# Mutating a nanobody against PduA

The target is the propanediol utilization protein PduA from Bacillota, a shell protein of bacterial microcompartments.

Target sequence: MQALGFIETRSLTASIEASDVMTKTADVWVVGTEKIGSGLVNVVIQGDVDAVTAAVKAGEAVAKEIGEVYAVNVIPRPHDDIAKILPSI

Starting nanobody: EVQLVESGGGLVQPGGSLRLSCAASGFSDYFLLSIHWVRRAPGKGEELVARILSYDGSTYYADSVKGRFTISADISKNTAYLQMNSLRVEDTAVYYCARGIVGYDSSGNWKLTHHWGQGTLVTVSS

The nanobody lies across PduA's β-sheet, where nonpolar Leu4, Phe6, Ile36 and Val44 sit among polar Glu8, Glu34 and Asn42. It also reaches a helical stretch around the target's Pro78 and Ile82.

All structures and binding changes here come from computation, and none was measured in an experiment. Numbering runs sequentially along each chain, without an antibody scheme. Residues belong to the nanobody unless marked as the target's or PduA's. The starting design is the first running best.

## Step 1: Arg51 to Phe

Q: What happens when Arg51 in CDR2 becomes Phe?

A: Predicted affinity is lower. Arg51 forms a salt bridge with the target's Glu8, and the mutant cannot be placed reliably. Losing arginine's particular combination of charge and shape is a likely cause.

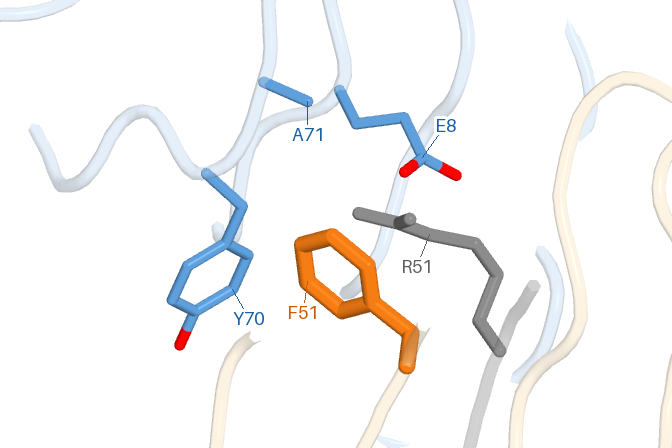
Arg51 to Phe near PduA's Glu8, Tyr70 and Ala71, with the old side chain gray, the new one orange and target residues blue. In every panel, a dashed line is a polar contact in that particular model; the text counts only contacts that most of the models share.

## Step 2: Leu112 to His

Q: How does His fare in place of Leu112 in CDR3?

A: The mutant is predicted to bind more weakly. Leu112 rests along the target's strand at Gly32, Thr33 and Glu34. With His, the binding geometry is uncertain; a flat, polar ring may fit this spot poorly.

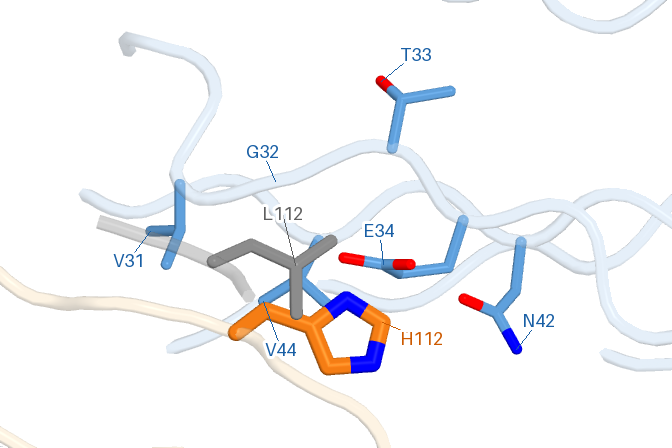
Leu112 to His beside PduA's Val31 to Glu34, Asn42 and Val44.

## Step 3: Phe31 to Tyr

Q: What does mutating Phe31 to Tyr do in CDR1?

A: It is predicted to be tolerated, with no clear gain, so the running best keeps Phe. The ring still meets the target's Ile75 but trades PduA's Ile82 for Asp81. Elsewhere, Leu48 loses its contacts with the target's Ser38 and Leu40, and Tyr55 leaves the target's Ile75.

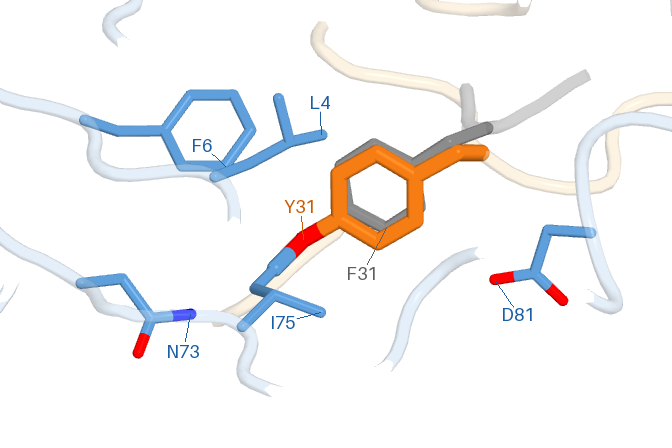
Phe31 to Tyr near PduA's Ile75 and Asp81, with the old binder laid onto the new pose.

## Step 4: Leu112 to Thr

Q: What if Leu112 becomes Thr?

A: This mutation is predicted to be damaging, and no dependable complex emerges. Thr is shorter, more polar and branched nearer the backbone, so it probably cannot cover the target's Gly32 to Glu34 as Leu does.

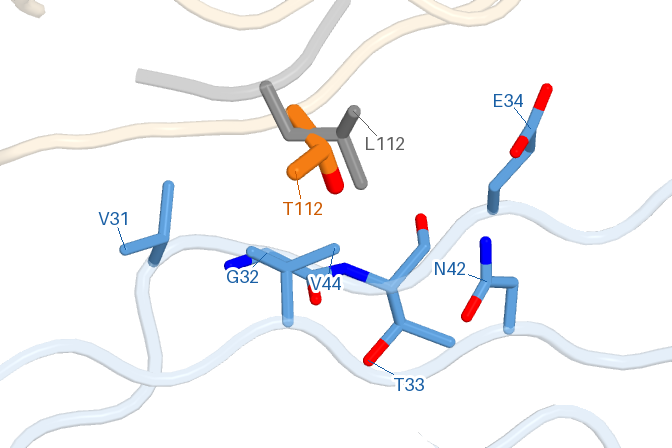
Leu112 to Thr, laid onto the earlier pose, beside PduA's Val31 to Glu34 and Val44.

## Step 5: Tyr30 to Ile, Leu53 to Met

Q: What follows from Tyr30 to Ile in CDR1 with Leu53 to Met in CDR2?

A: The pair lowers predicted affinity. Tyr30 only grazes the target's Ile82, while Leu53 sits against its Phe6. The mutant has no trustworthy placement, and neither mutation can be singled out.

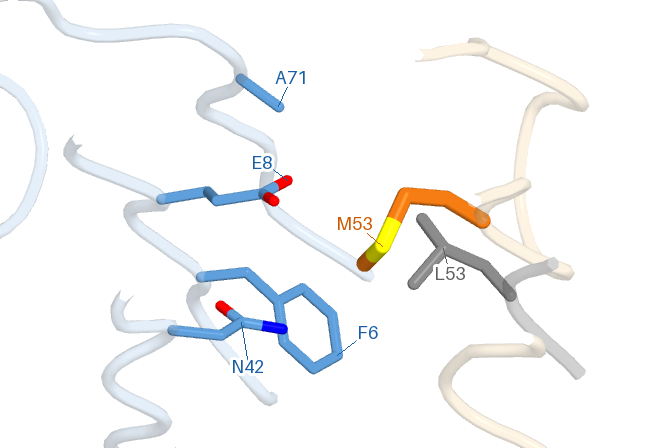
Leu53 to Met near PduA's Phe6, Glu8, Asn42 and Ala71.

## Step 6: Leu53 to Asp, His114 to Gln

Q: How does Leu53 to Asp combine with His114 to Gln in CDR3?

A: Weaker binding is predicted, with the docking left unresolved. Asp would put a charge against the target's nonpolar Phe6, and Gln replaces a ring that both touches and hydrogen-bonds to the target's Glu34. Either could be responsible.

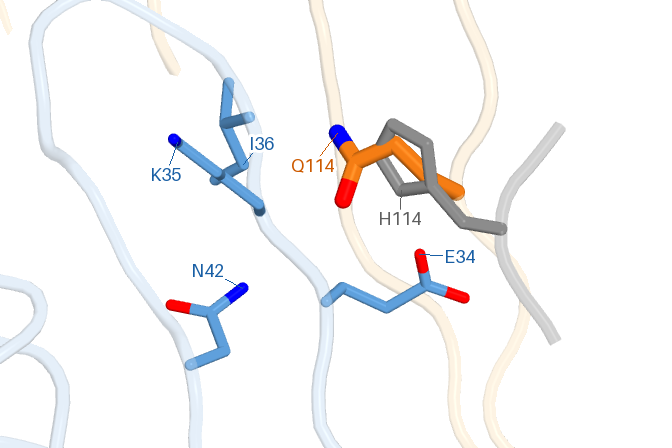
His114 to Gln near PduA's Glu34, Lys35, Ile36 and Asn42.

## Step 7: Phe31 to Ile, Tyr55 to Leu

Q: What comes of Phe31 to Ile in CDR1 plus Tyr55 to Leu in CDR2?

A: The design is predicted to bind more tightly and becomes the running best. Ile31 meets the target's Pro78, whereas Phe met its Ile75 and Ile82. Leu55 retains tyrosine's contacts with the target's Asn73 and Ile75. Framework Leu48 now leans on PduA's Ser38 without the backbone hydrogen bond. Compact aliphatic side chains may fit here more easily than rings, though the credit cannot be divided.

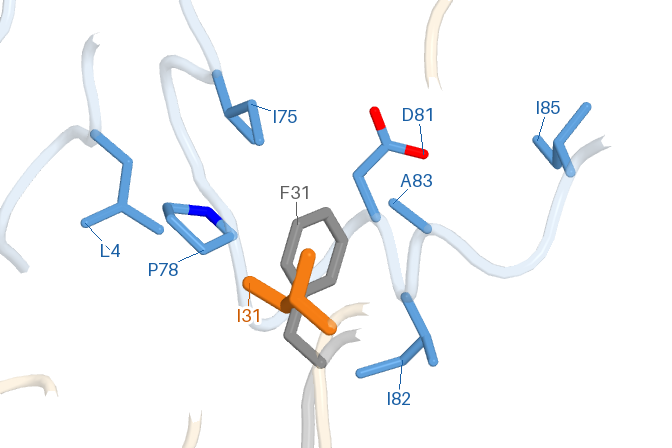
Phe31 to Ile among PduA's Leu4, Ile75, Pro78 and Ile82.

## Step 8: Trp110 to Ile

Q: What is the effect of Trp110 to Ile in CDR3?

A: Predicted affinity falls. The broad indole spans the target's Leu4, Val31, Gln46 and Pro78. Ile is probably too small to bridge that patch, and the mutant finds no convincing position on PduA.

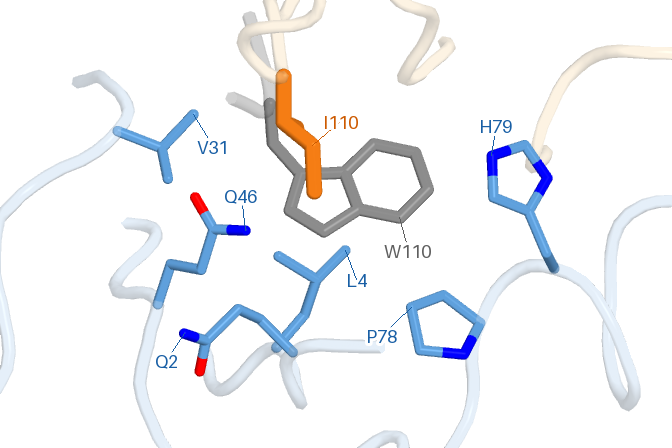
Trp110 to Ile near PduA's Leu4, Val31, Gln46 and Pro78.

## Step 9: Asp56 to Ser, Gly100 to His

Q: How does the design respond to Asp56 to Ser in CDR2 and Gly100 to His in CDR3?

A: It is predicted to bind more weakly. Ser56 gives up a faint contact with the target's Asn73. Gly100 hardly reaches PduA's Glu34, whereas His lies against its Glu34 and Ile36 and hydrogen-bonds to its Asn42. The nanobody shifts: Leu48 and Tyr60 gain hydrogen bonds to the target's Ser38 and Arg10, while His114 loses its packing against PduA's Glu34. Accommodating a polar ring may cost more than the new contacts return, but Ser56 could also matter.

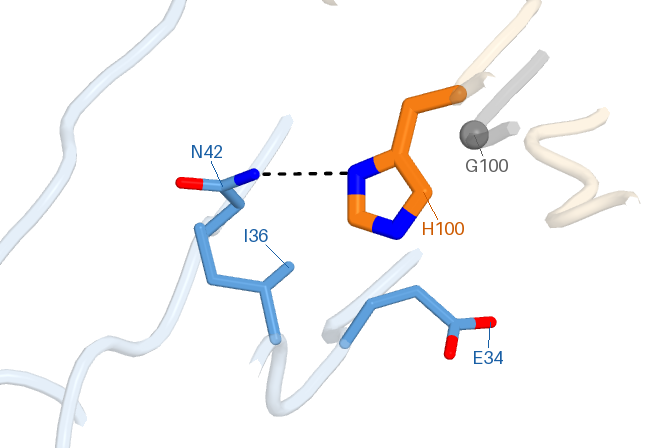
Gly100 to His beside PduA's Glu34, Ile36 and Asn42.

## Step 10: Ser28 to Gln, Arg51 to His

Q: What about Ser28 to Gln in CDR1 together with Arg51 to His?

A: The combination is predicted to be damaging and leaves the complex ill-defined. Ser28 has no lasting target contact, while Arg51 pairs with PduA's Glu8 and touches its Ile36. Suspicion therefore falls on the shorter, mostly neutral His.

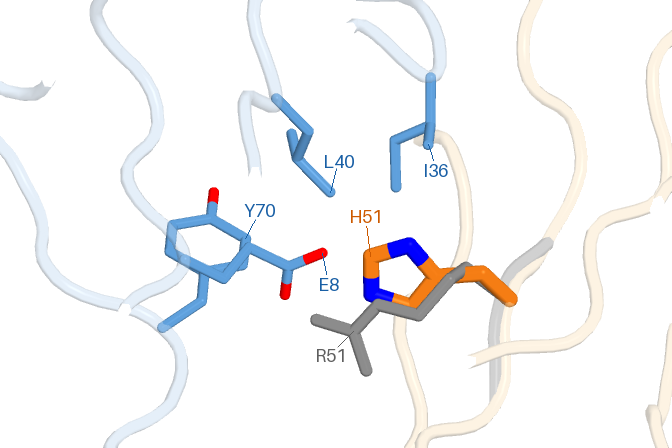
Arg51 to His, laid onto the earlier pose, near PduA's Glu8, Ile36, Leu40 and Tyr70.

## Step 11: Ser54 to Leu, Gly57 to Tyr

Q: What do Ser54 to Leu and Gly57 to Tyr do in CDR2?

A: They reduce predicted affinity. Ser54 touches the target's Leu86, and Gly57 makes no consistent contact. Larger residues might crowd the interface or distort the loop, but the modelled arrangement is too uncertain to tell.

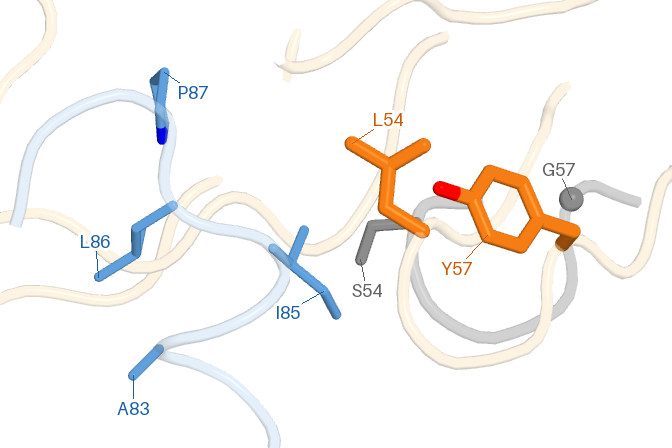
Ser54 to Leu and Gly57 to Tyr near PduA's Ala83, Ile85, Leu86 and Pro87.

## Step 12: Gly100 to Leu

Q: What happens when Gly100 alone becomes Leu?

A: Predicted affinity is much higher, and Leu100 joins the running best. Where Gly only skims the target's Glu34, Leu nestles against its Glu34, Ile36 and Asn42. Val102 and His114 gain contact with PduA's Leu4 and Ile36 respectively, and Leu48 regains its backbone hydrogen bond to PduA's Ser38. His114 loses its hydrogen bond to the target's Glu34. Leu probably fills an empty space, and may suit it better than His because it is nonpolar and more pliable.

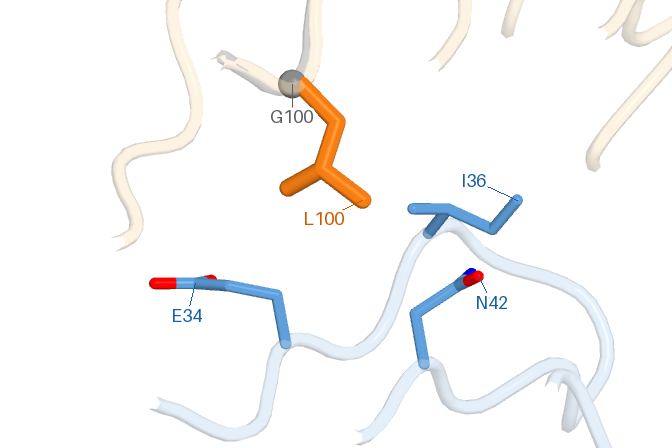
Gly100 to Leu beside PduA's Glu34, Ile36 and Asn42.

## Step 13: Val102 to Trp, Leu112 to Ile

Q: How do Val102 to Trp and Leu112 to Ile fare together in CDR3?

A: The mutant is predicted to bind far more weakly. Trp102 extends beyond the target's Leu4 to its Val31 and Gln46, and Ile112 exchanges the target's Thr33 for Val31. Meanwhile, Trp110 loses PduA's Gln46 and His114 loses PduA's Glu34. The new indole may compete with Trp110 for space, or isoleucine's branching may fit the strand less well.

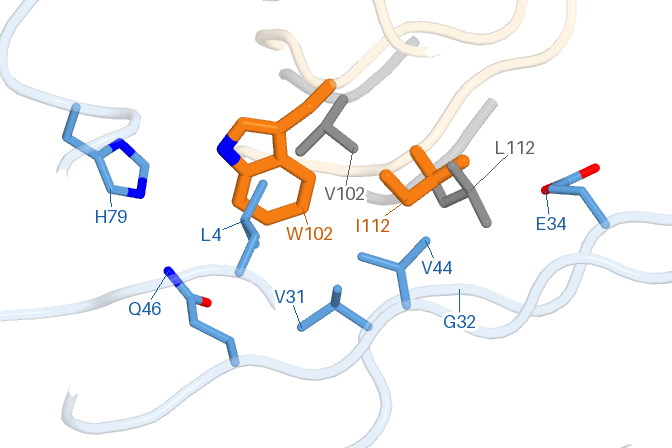
Leu112 to Ile and Val102 to Trp near PduA's Leu4, Val31, Glu34, Val44 and Gln46.

## Step 14: Leu33 to Ser, Arg51 to Ser

Q: What if Leu33 in CDR1 and Arg51 both become Ser?

A: Predicted affinity drops sharply, and no credible binding mode remains. Leu33 only brushes the target's Val44 and Ile75, though it may support its own loop. Ser51 cannot supply the salt bridge to PduA's Glu8, which plausibly contributes.

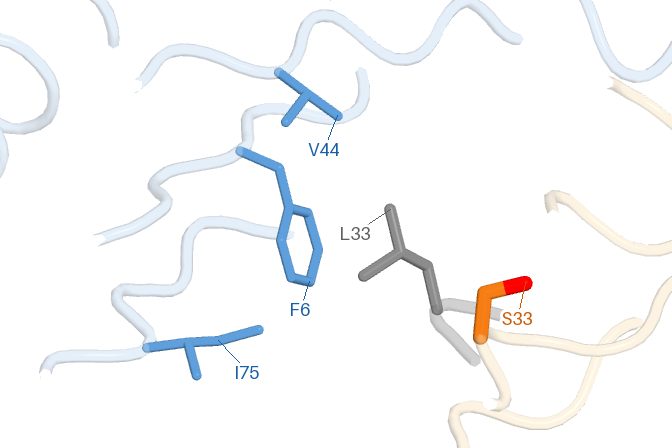
Leu33 to Ser, laid onto the earlier pose, near PduA's Phe6, Val44 and Ile75.

## Step 15: Ile31 to Asp, Arg51 to Ser

Q: What results from pairing Ile31 to Asp with Arg51 to Ser?

A: The pair is predicted to be severely damaging, and the nanobody's placement is unclear. Besides removing the ion pair with the target's Glu8, it puts a charge where Ile31 meets the target's Pro78. Both could hurt.

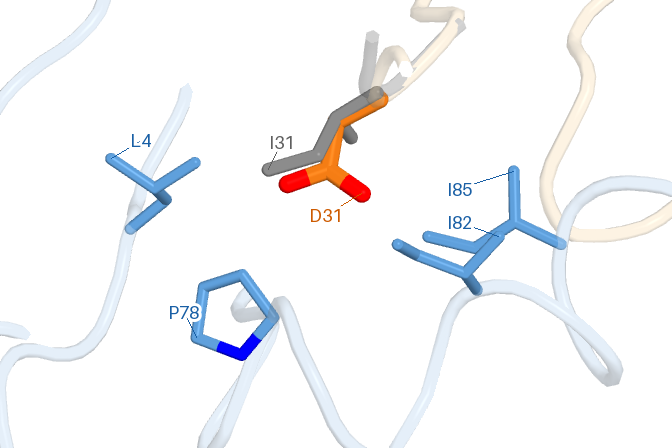
Ile31 to Asp, laid onto the earlier pose, among PduA's Leu4, Pro78, Ile82 and Ile85.

## Step 16: Arg51 to Lys

Q: What does Arg51 to Lys do on its own?

A: Much weaker binding is predicted. Lys still forms the salt bridge with the target's Glu8 and touches its Ile36, so the contacts do not explain the loss. Positive charge alone seems insufficient; arginine's reach or flat guanidinium group may matter.

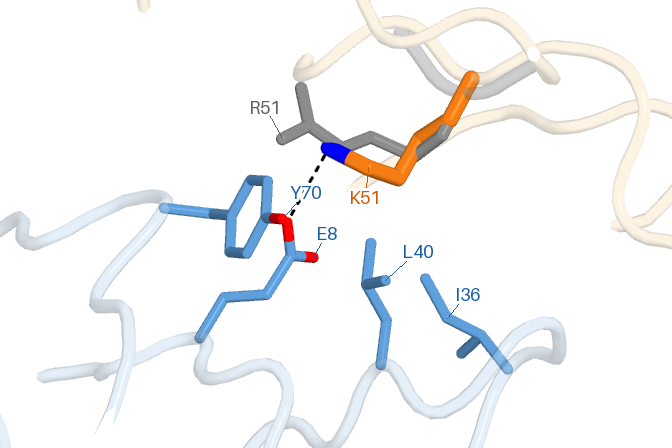
Arg51 to Lys near PduA's Glu8, Ile36, Leu40 and Tyr70.

## Step 17: Ile101 to Val, His114 to Leu

Q: What is the effect of Ile101 to Val with His114 to Leu in CDR3?

A: The pair is predicted to be advantageous, and both enter the running best. Position 101 has no stable target contact either way. Leu114 stays against PduA's Glu34 and Ile36 but lacks histidine's hydrogen bond to the backbone of PduA's Lys35. Ile31 and Trp110 pick up the target's Leu4 and Gln2 respectively, while Arg51 leaves its Ile36. Nonpolar packing at 114 may outweigh the hydrogen bond, although Val101 could help indirectly.

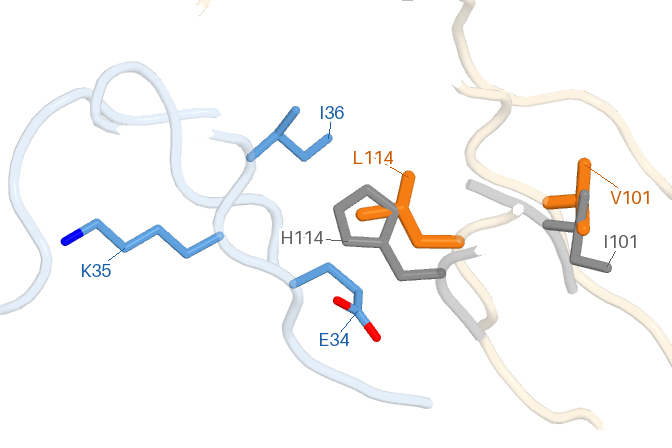
His114 to Leu and Ile101 to Val near PduA's Glu34, Lys35 and Ile36.

## Step 18: Ser28 to Thr, Leu53 to Tyr

Q: What follows from Ser28 to Thr with Leu53 to Tyr?

A: Predicted affinity is far lower. Thr28 loses glancing contacts with the target's Ile82 and Leu86. Tyr53 keeps PduA's Phe6, reaches its Ala71 and hydrogen-bonds to its Glu8 and Asn42, but Ile31 and Trp110 lose their newly gained contacts. The larger ring may disturb the seating of the nanobody, though its effect is not isolated.

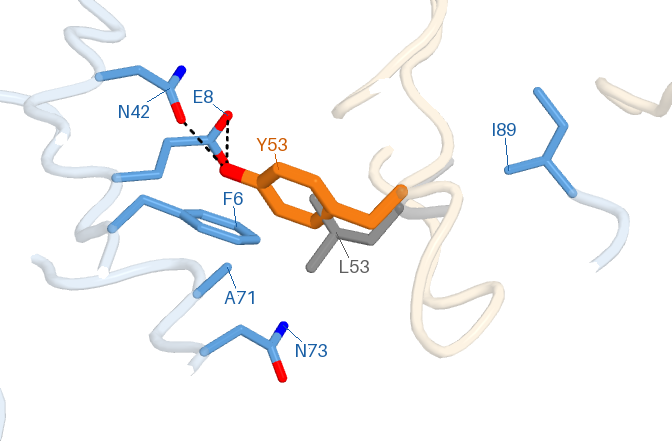
Leu53 to Tyr near PduA's Phe6, Glu8, Asn42 and Ala71.

## The resulting design

The best design overall comes from step 17 and is predicted to bind far more tightly than the start, with a confidently modelled interface. It carries Phe31 to Ile, Tyr55 to Leu, Gly100 to Leu, Ile101 to Val and His114 to Leu.

Final sequence: EVQLVESGGGLVQPGGSLRLSCAASGFSDYILLSIHWVRRAPGKGEELVARILSLDGSTYYADSVKGRFTISADISKNTAYLQMNSLRVEDTAVYYCARLVVGYDSSGNWKLTLHWGQGTLVTVSS

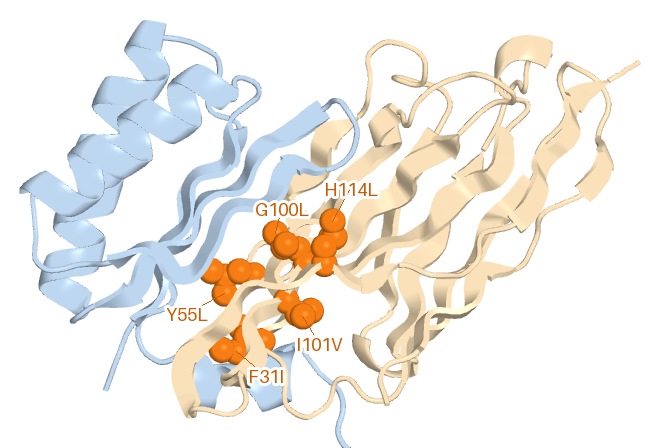
The whole final complex, with PduA pale blue, the nanobody pale orange and side chains that differ from the start as orange spheres.

## What PduA wants from a binder

The predictions favor aliphatic packing along the target's strand from Val31 to Ile36, supplied by Leu100, Leu112 and Leu114. Leu100 has the clearest support, giving a large predicted gain on its own. Ile31 by the target's Pro78, Leu55 by its Asn73 and Leu114 are favored only as members of paired mutations.

They also favor keeping Arg51 opposite the target's Glu8, a broad Trp110 over its Leu4 and Pro78, and probably Leu53 against its Phe6.

They argue against replacing Arg51, even with Lys, against shrinking Trp110 and against polar residues at 112. Less certainly, they disfavor charge at 31 or 53 and bulky rings at 53 or 102. Extra hydrogen bonds are a poor guide here, since designs can gain them while losing predicted affinity, or shed them while improving.